# A minibinder for carbonic anhydrase from Euryarchaeota

Target sequence: MIDKFIEGNKRFIAEDFEQDKEHYDQLSQSQSPSVLWIGCSDSRVAPERVTGAKSGEIFVHRNIGNIVPVSDWNFATVLEYAIRHLKVDDIVVCGHSDCGAIKALSGKAGDDAYIPLWLDNAKPAMERAGEKPGTPEGEKEWRRKVEYENVRLQLEHLRVYPIVKWAEKMGKVELHGLYFDLETGDLSKIF

Starting binder: LNQEILREFIQDTQELDEIQQQTLRALAAVKNGSGSPAELEALIEKFRRKRDQIQEKYLAADNDD

Folding the sequences together gives this model.
């Protein structure tokens, strides 16, 4: 039911917007985020919430698996805008624990049409992590390794884009790999 | 930013997108029972090969001028 979110907006107005009017007055005119954030669509990992960032501080793209694809014009426009127009200082790929995309990558293909083709962009990360163990405990640790390798892989995919490779070489942006642990709430820099 | 490299990148990724669209159509045909699983697999492999070629080319590119 959508009405609860409209009602919750009234609390946002009373508790945040009205308490920080100078910030929101500035945002009504423009945005100047310093970071492009590439994260997962997982409902448990909201970028502003887990970083404590205010509205306007990060430019956010989310998809299934925090993936940087080579041939996706939707994603390419996010990069172009962030680098050329917003002039962000940092680009982050943020993975997370218990990632549904990584679980889907290691499981059997079902009747899904788009998800397996999309997740092929992350398949090399699973190969880099080695063979899946036979025990539940080993499998959990192996999936964590795949999640880390996927962050590394997507950072490599960023450098395939000429505008990113150029911007990094010129010292205009820095690339970072982050990881959010759902069990602890920790956000850590892993690359 | 070298505009010739950017133009080539746009062209190469447009070709990859065309292979992706062929793959999606082949997938739909397989799910309908009118398509060939072997043809679908060949298109997936063609996509992977072109993607790998793009990655190798542009990771190696100098972006000079």

Every structure and outcome here comes from computation, and no binding has been measured.

## The binder's helices and tail

Problem: If you tried F9D/L16I/L27A in the starting binder, what would you predict for binding?

Solution: A large predicted decline, so the start remains the current lead. In helix 1, F9 rests on the target's V160, Y161 and P162, L16 on its V70 and S71, and L27 on its A113. The variant finds no reliable placement. Aspartate probably suits that nonpolar patch poorly, but the edits cannot be separated.

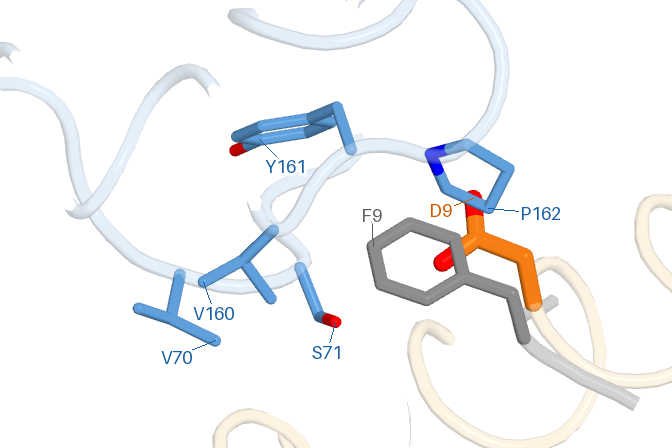
F9D near target V160, Y161 and P162, with the old side chain gray, the new one orange and target residues blue. Here and below, any dashes link polar atoms that lie close in one sampled model; the text goes by what most predictions agree on, which may be fewer bonds.

Problem: Is K31F likely to make the binder stickier?

Solution: No, it is predicted to be far less sticky. K31, in helix 1, hydrogen-bonds to the backbone of target D111. Phenylalanine's side chain cannot, which may explain why the model no longer docks the binder convincingly.

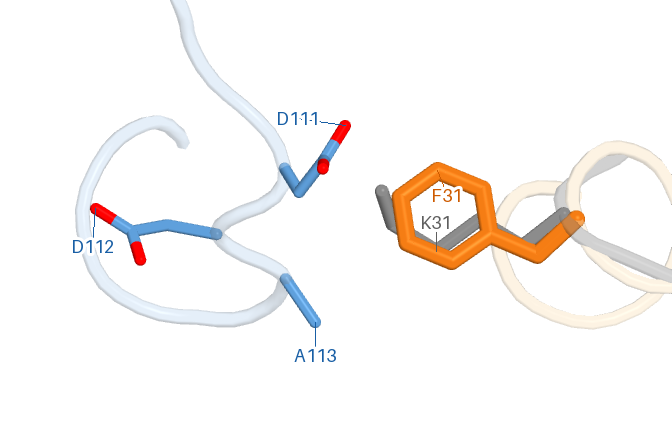
K31F laid onto the earlier pose, near target D111, D112 and A113.

Problem: Is predicted binding diminished in the R51W/L59T/D62E variant?

Solution: Yes, greatly. In helix 2, R51 forms a salt bridge with target D120, and L59 covers target R159 and V160. D62, in the C-terminal tail, pairs with target K169. The variant's position is uncertain. Losing arginine's charge is one possible cause.

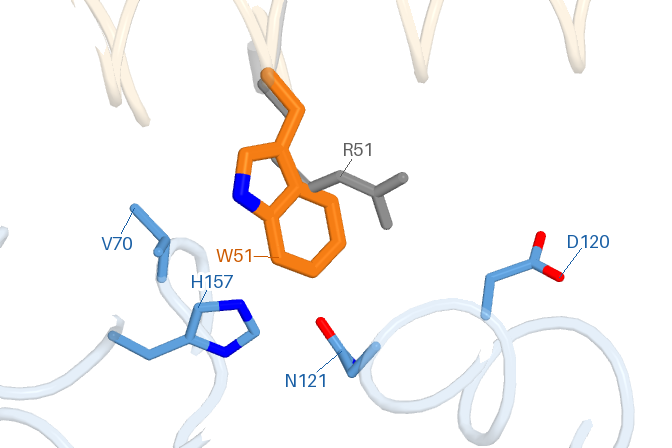
R51W near target V70, D120 and N121.

Problem: Does the modelled binder bind better with A61I?

Solution: No, about the same in the prediction, and the edit is not kept. This tail residue hydrogen-bonds to target K165 through its backbone either way, and the larger side chain adds no contact.

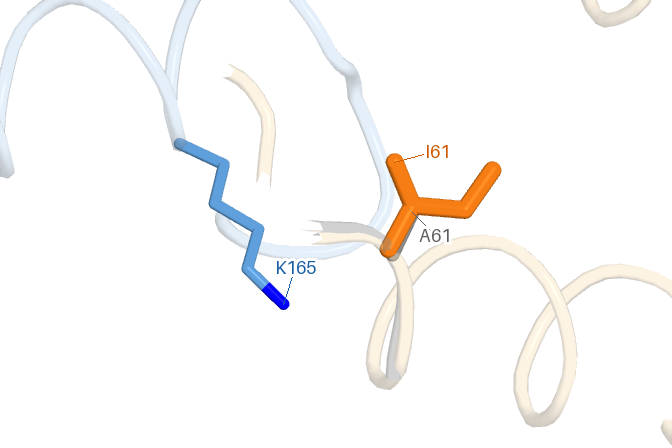
A61I beside target K165.

Problem: Will L27P/R48Q/L59F let the modelled binder engage the target more strongly?

Solution: No, less strongly by prediction, with no dependable pose. Proline can disrupt helix 1, glutamine cannot keep R48's helix 2 salt bridge to target D120, and phenylalanine adds bulk beside target V160. Any could contribute.

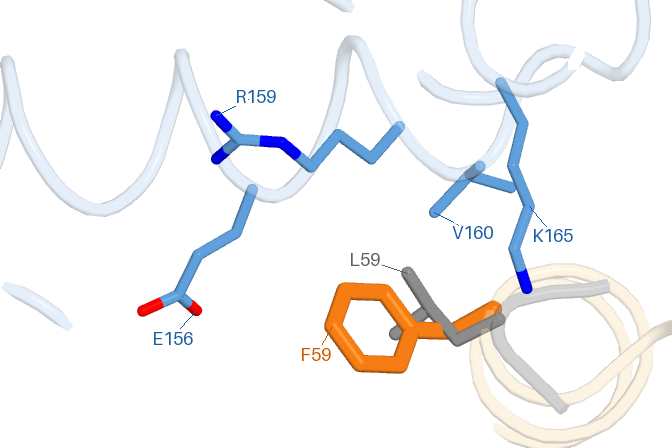
L59F near target R159, V160 and K165.

Problem: What would you anticipate for binding with T23V/I54W/A61W?

Solution: A predicted decline. V23, in helix 1, keeps threonine's contact with target L117. W54, in helix 2, extends from target V70 to V160, and W61 gains target P162. However, binder I5 loses P162, F9 loses V160, and Q55 loses its hydrogen bond to target H157. The bulky rings may displace existing contacts.

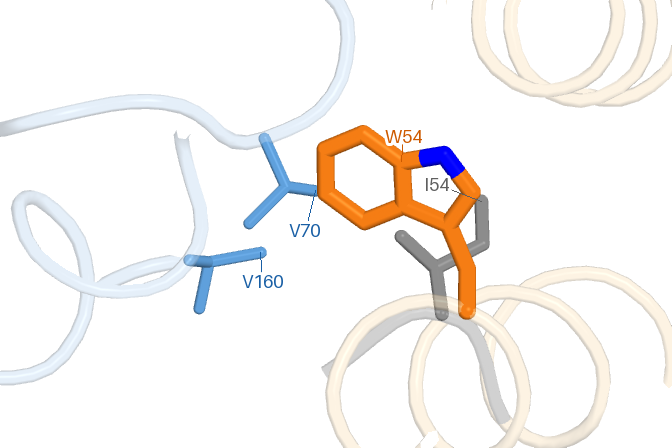
I54W near target V70 and V160.

## The N-terminus and the surfaces around target P162 and D120

Problem: Is L1H likely to make the binder stickier?

Solution: No, likely less sticky. L1 nestles against the target's P162, I163 and W166, whereas histidine holds no lasting contact. That greasy patch seems to prefer leucine, even though binder K31 gains a salt bridge to target D111 in the variant.

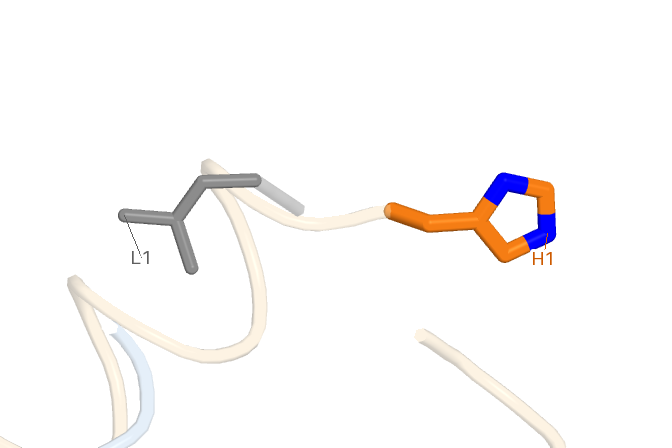
L1H, with the old binder laid onto the new pose and no target residue close enough to draw.

Problem: Is predicted binding diminished in the R48Y variant?

Solution: Yes, it is computed to be weaker. R48 pairs with target D120 while sitting near the like-charged target K123. Tyrosine avoids that repulsion and still touches and hydrogen-bonds to D120, but the salt bridge appears to be worth more.

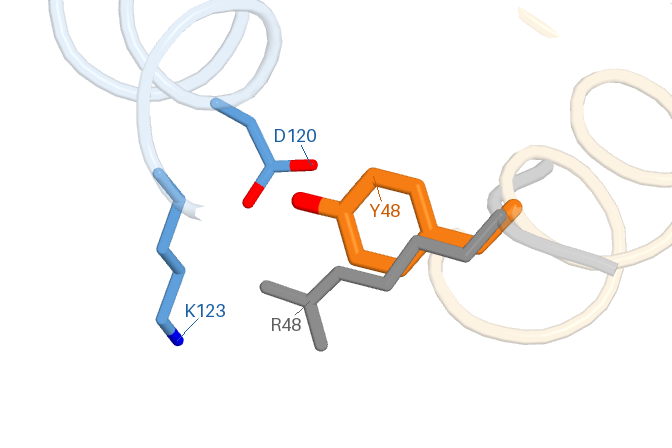
R48Y near target D120 and K123.

Problem: Does the modelled binder bind better with F9M/Y58R/N63Y?

Solution: No, it is predicted to bind worse. M9 keeps target P162 but loses V160 and Y161. R58, in helix 2, retains tyrosine's contacts and adds P162. In the tail, Y63 trades a hydrogen bond to P162's backbone for packing against target P162, K165 and W166. Binder L1 also loses W166, and Q55 loses target V70 and H157. The gains apparently fall short, though no edit is isolated.

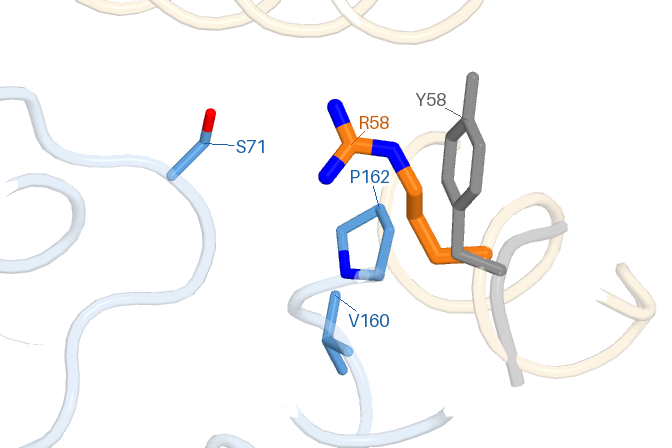
Y58R near target V160 and P162.

## Target L117 and the binder's tail

Problem: Will T23V alone let the modelled binder engage the target more strongly?

Solution: Yes, more strongly by prediction, and this design becomes the current lead. Both residues touch target L117, and binder L24 actually loses that contact, so the contacts do not explain the gain. Replacing a hydroxyl with a methyl may better suit a leucine neighbor. The earlier decline with T23V/I54W/A61W therefore probably involved the tryptophans.

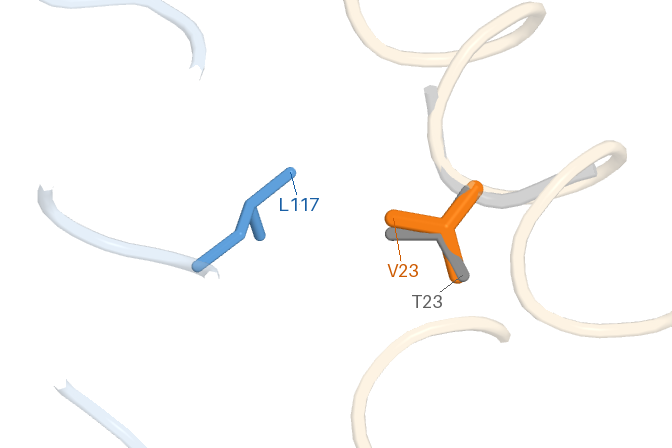
T23V beside target L117.

Problem: If you added R51E/N63S/D64S to the current lead, what would you predict?

Solution: A decline in predicted binding. E51 loses the salt bridge to target D120, now a like charge, and only grazes target V70. S63 still meets target P162 and W166 but drops the hydrogen bond, while S64 gives up the salt bridge to target K169. The lost charge pairs are plausible causes.

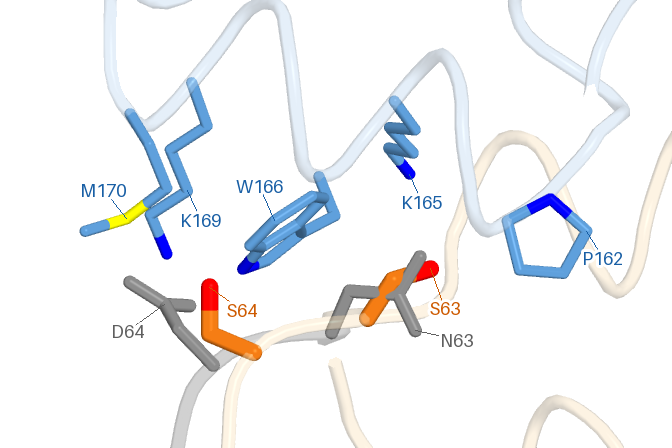
N63S/D64S near target P162, W166 and K169.

Problem: Is A61V likely to make the binder stickier?

Solution: No, likely unchanged, and the current lead stays. As with isoleucine, only the backbone bond to target K165 appears.

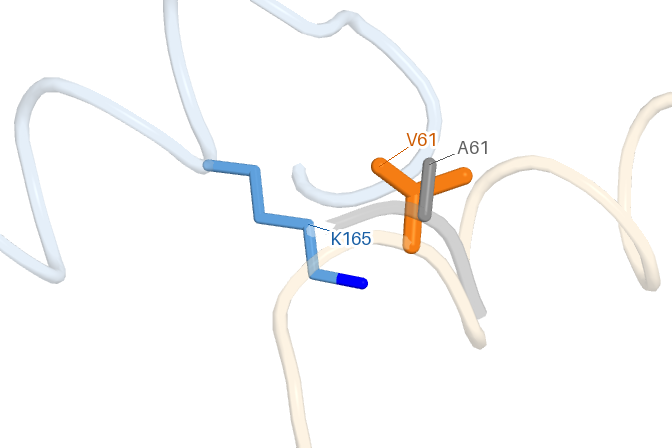
A61V beside target K165.

## The patch around target V160

Problem: Is predicted binding diminished in the F9I variant?

Solution: Yes, greatly, and the model cannot settle on a placement. Isoleucine is nonpolar too, so greasiness alone seems insufficient. Phenylalanine's flat ring probably spans target V160, Y161 and P162 as neither isoleucine, methionine nor aspartate can.

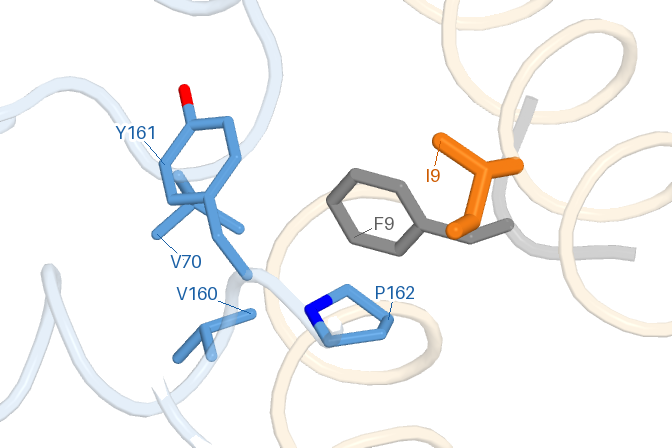
F9I near target V160, Y161 and P162.

Problem: Does the modelled binder bind better with L59K?

Solution: No, the prediction is worse. Lysine keeps target V160 and the backbone bond to target K165, but loses leucine's packing against target R159. A positive charge may be unwelcome beside these basic residues.

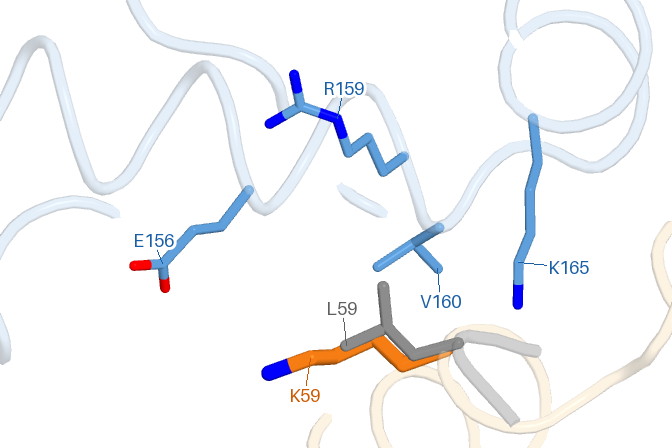
L59K near target R159, V160 and K165.

## The target's surface from D111 to P116

Problem: Will L27R let the modelled binder engage the target more strongly?

Solution: Yes, more strongly by prediction, and it joins T23V in the current lead. Arginine keeps leucine's contact with target A113 and also reaches P116. No salt bridge appears, so length may matter more than charge. Helix 1 also rearranges its contacts around target S71, which could contribute.

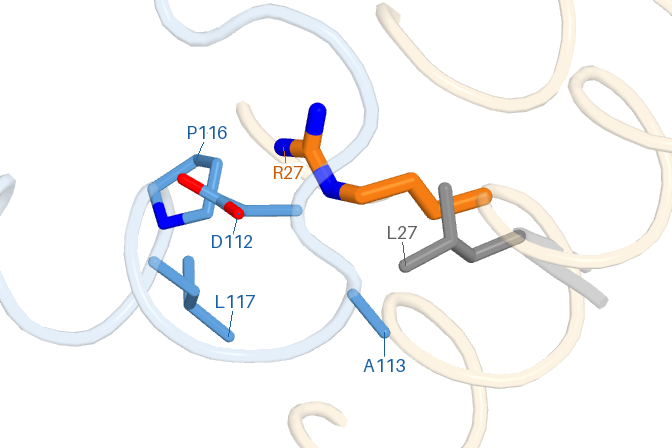
L27R near target A113 and P116.

Problem: If you added L24I/K31N/Q55M, what would you anticipate for binding?

Solution: A predicted improvement, and the edits are carried forward. I24, in helix 1, touches target Y114 as leucine did. N31 hydrogen-bonds to the backbone of target D112 as well as D111. M55, in helix 2, rests on target V70, H157 and V160, where glutamine in the preceding lead touched only V160. The earlier helix 1 contacts with target S71 also return. Better polar pairing and broader packing may both help, but no edit can claim the credit alone.

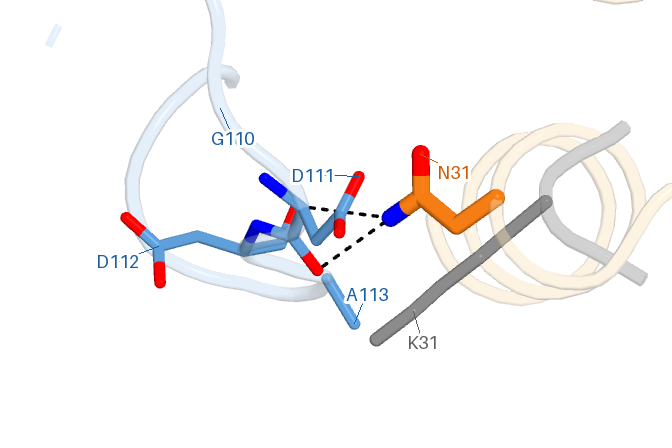
K31N near target D111 and D112.

## What this target wants

The best design overall carries T23V/L24I/L27R/K31N/Q55M. It is predicted to bind far better than the start, with a confidently modelled interface.

Final binder: LNQEILREFIQDTQELDEIQQQVIRARAAVNNGSGSPAELEALIEKFRRKRDQIMEKYLAADNDD

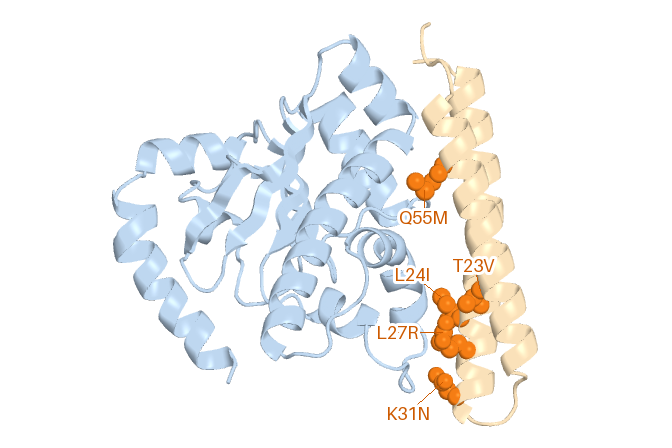
The final complex, with the target pale blue, the binder pale orange and the changed side chains as orange spheres.

The predictions favor nonpolar coverage of the target's surface from R159 to W166, using binder L1, L59 and especially the ring of F9. They favor valine at binder position 23 against target L117, and a long arginine at 27 reaching target A113 and P116. Binder I24, M55 and a hydrogen-bonding N31 are supported only as a set.

They also favor keeping binder R48 opposite target D120. The salt bridges from R51 to D120, and from the acidic D62 and D64 to target K169, look worth preserving, though these positions were changed only in combinations. Position 61 tolerates alanine, valine or isoleucine.

The computed results argue against histidine at binder position 1, isoleucine at 9, phenylalanine at 31, tyrosine at 48 and lysine at 59. They also suggest caution with tryptophans at 54 and 61, whose new contacts come with losses elsewhere.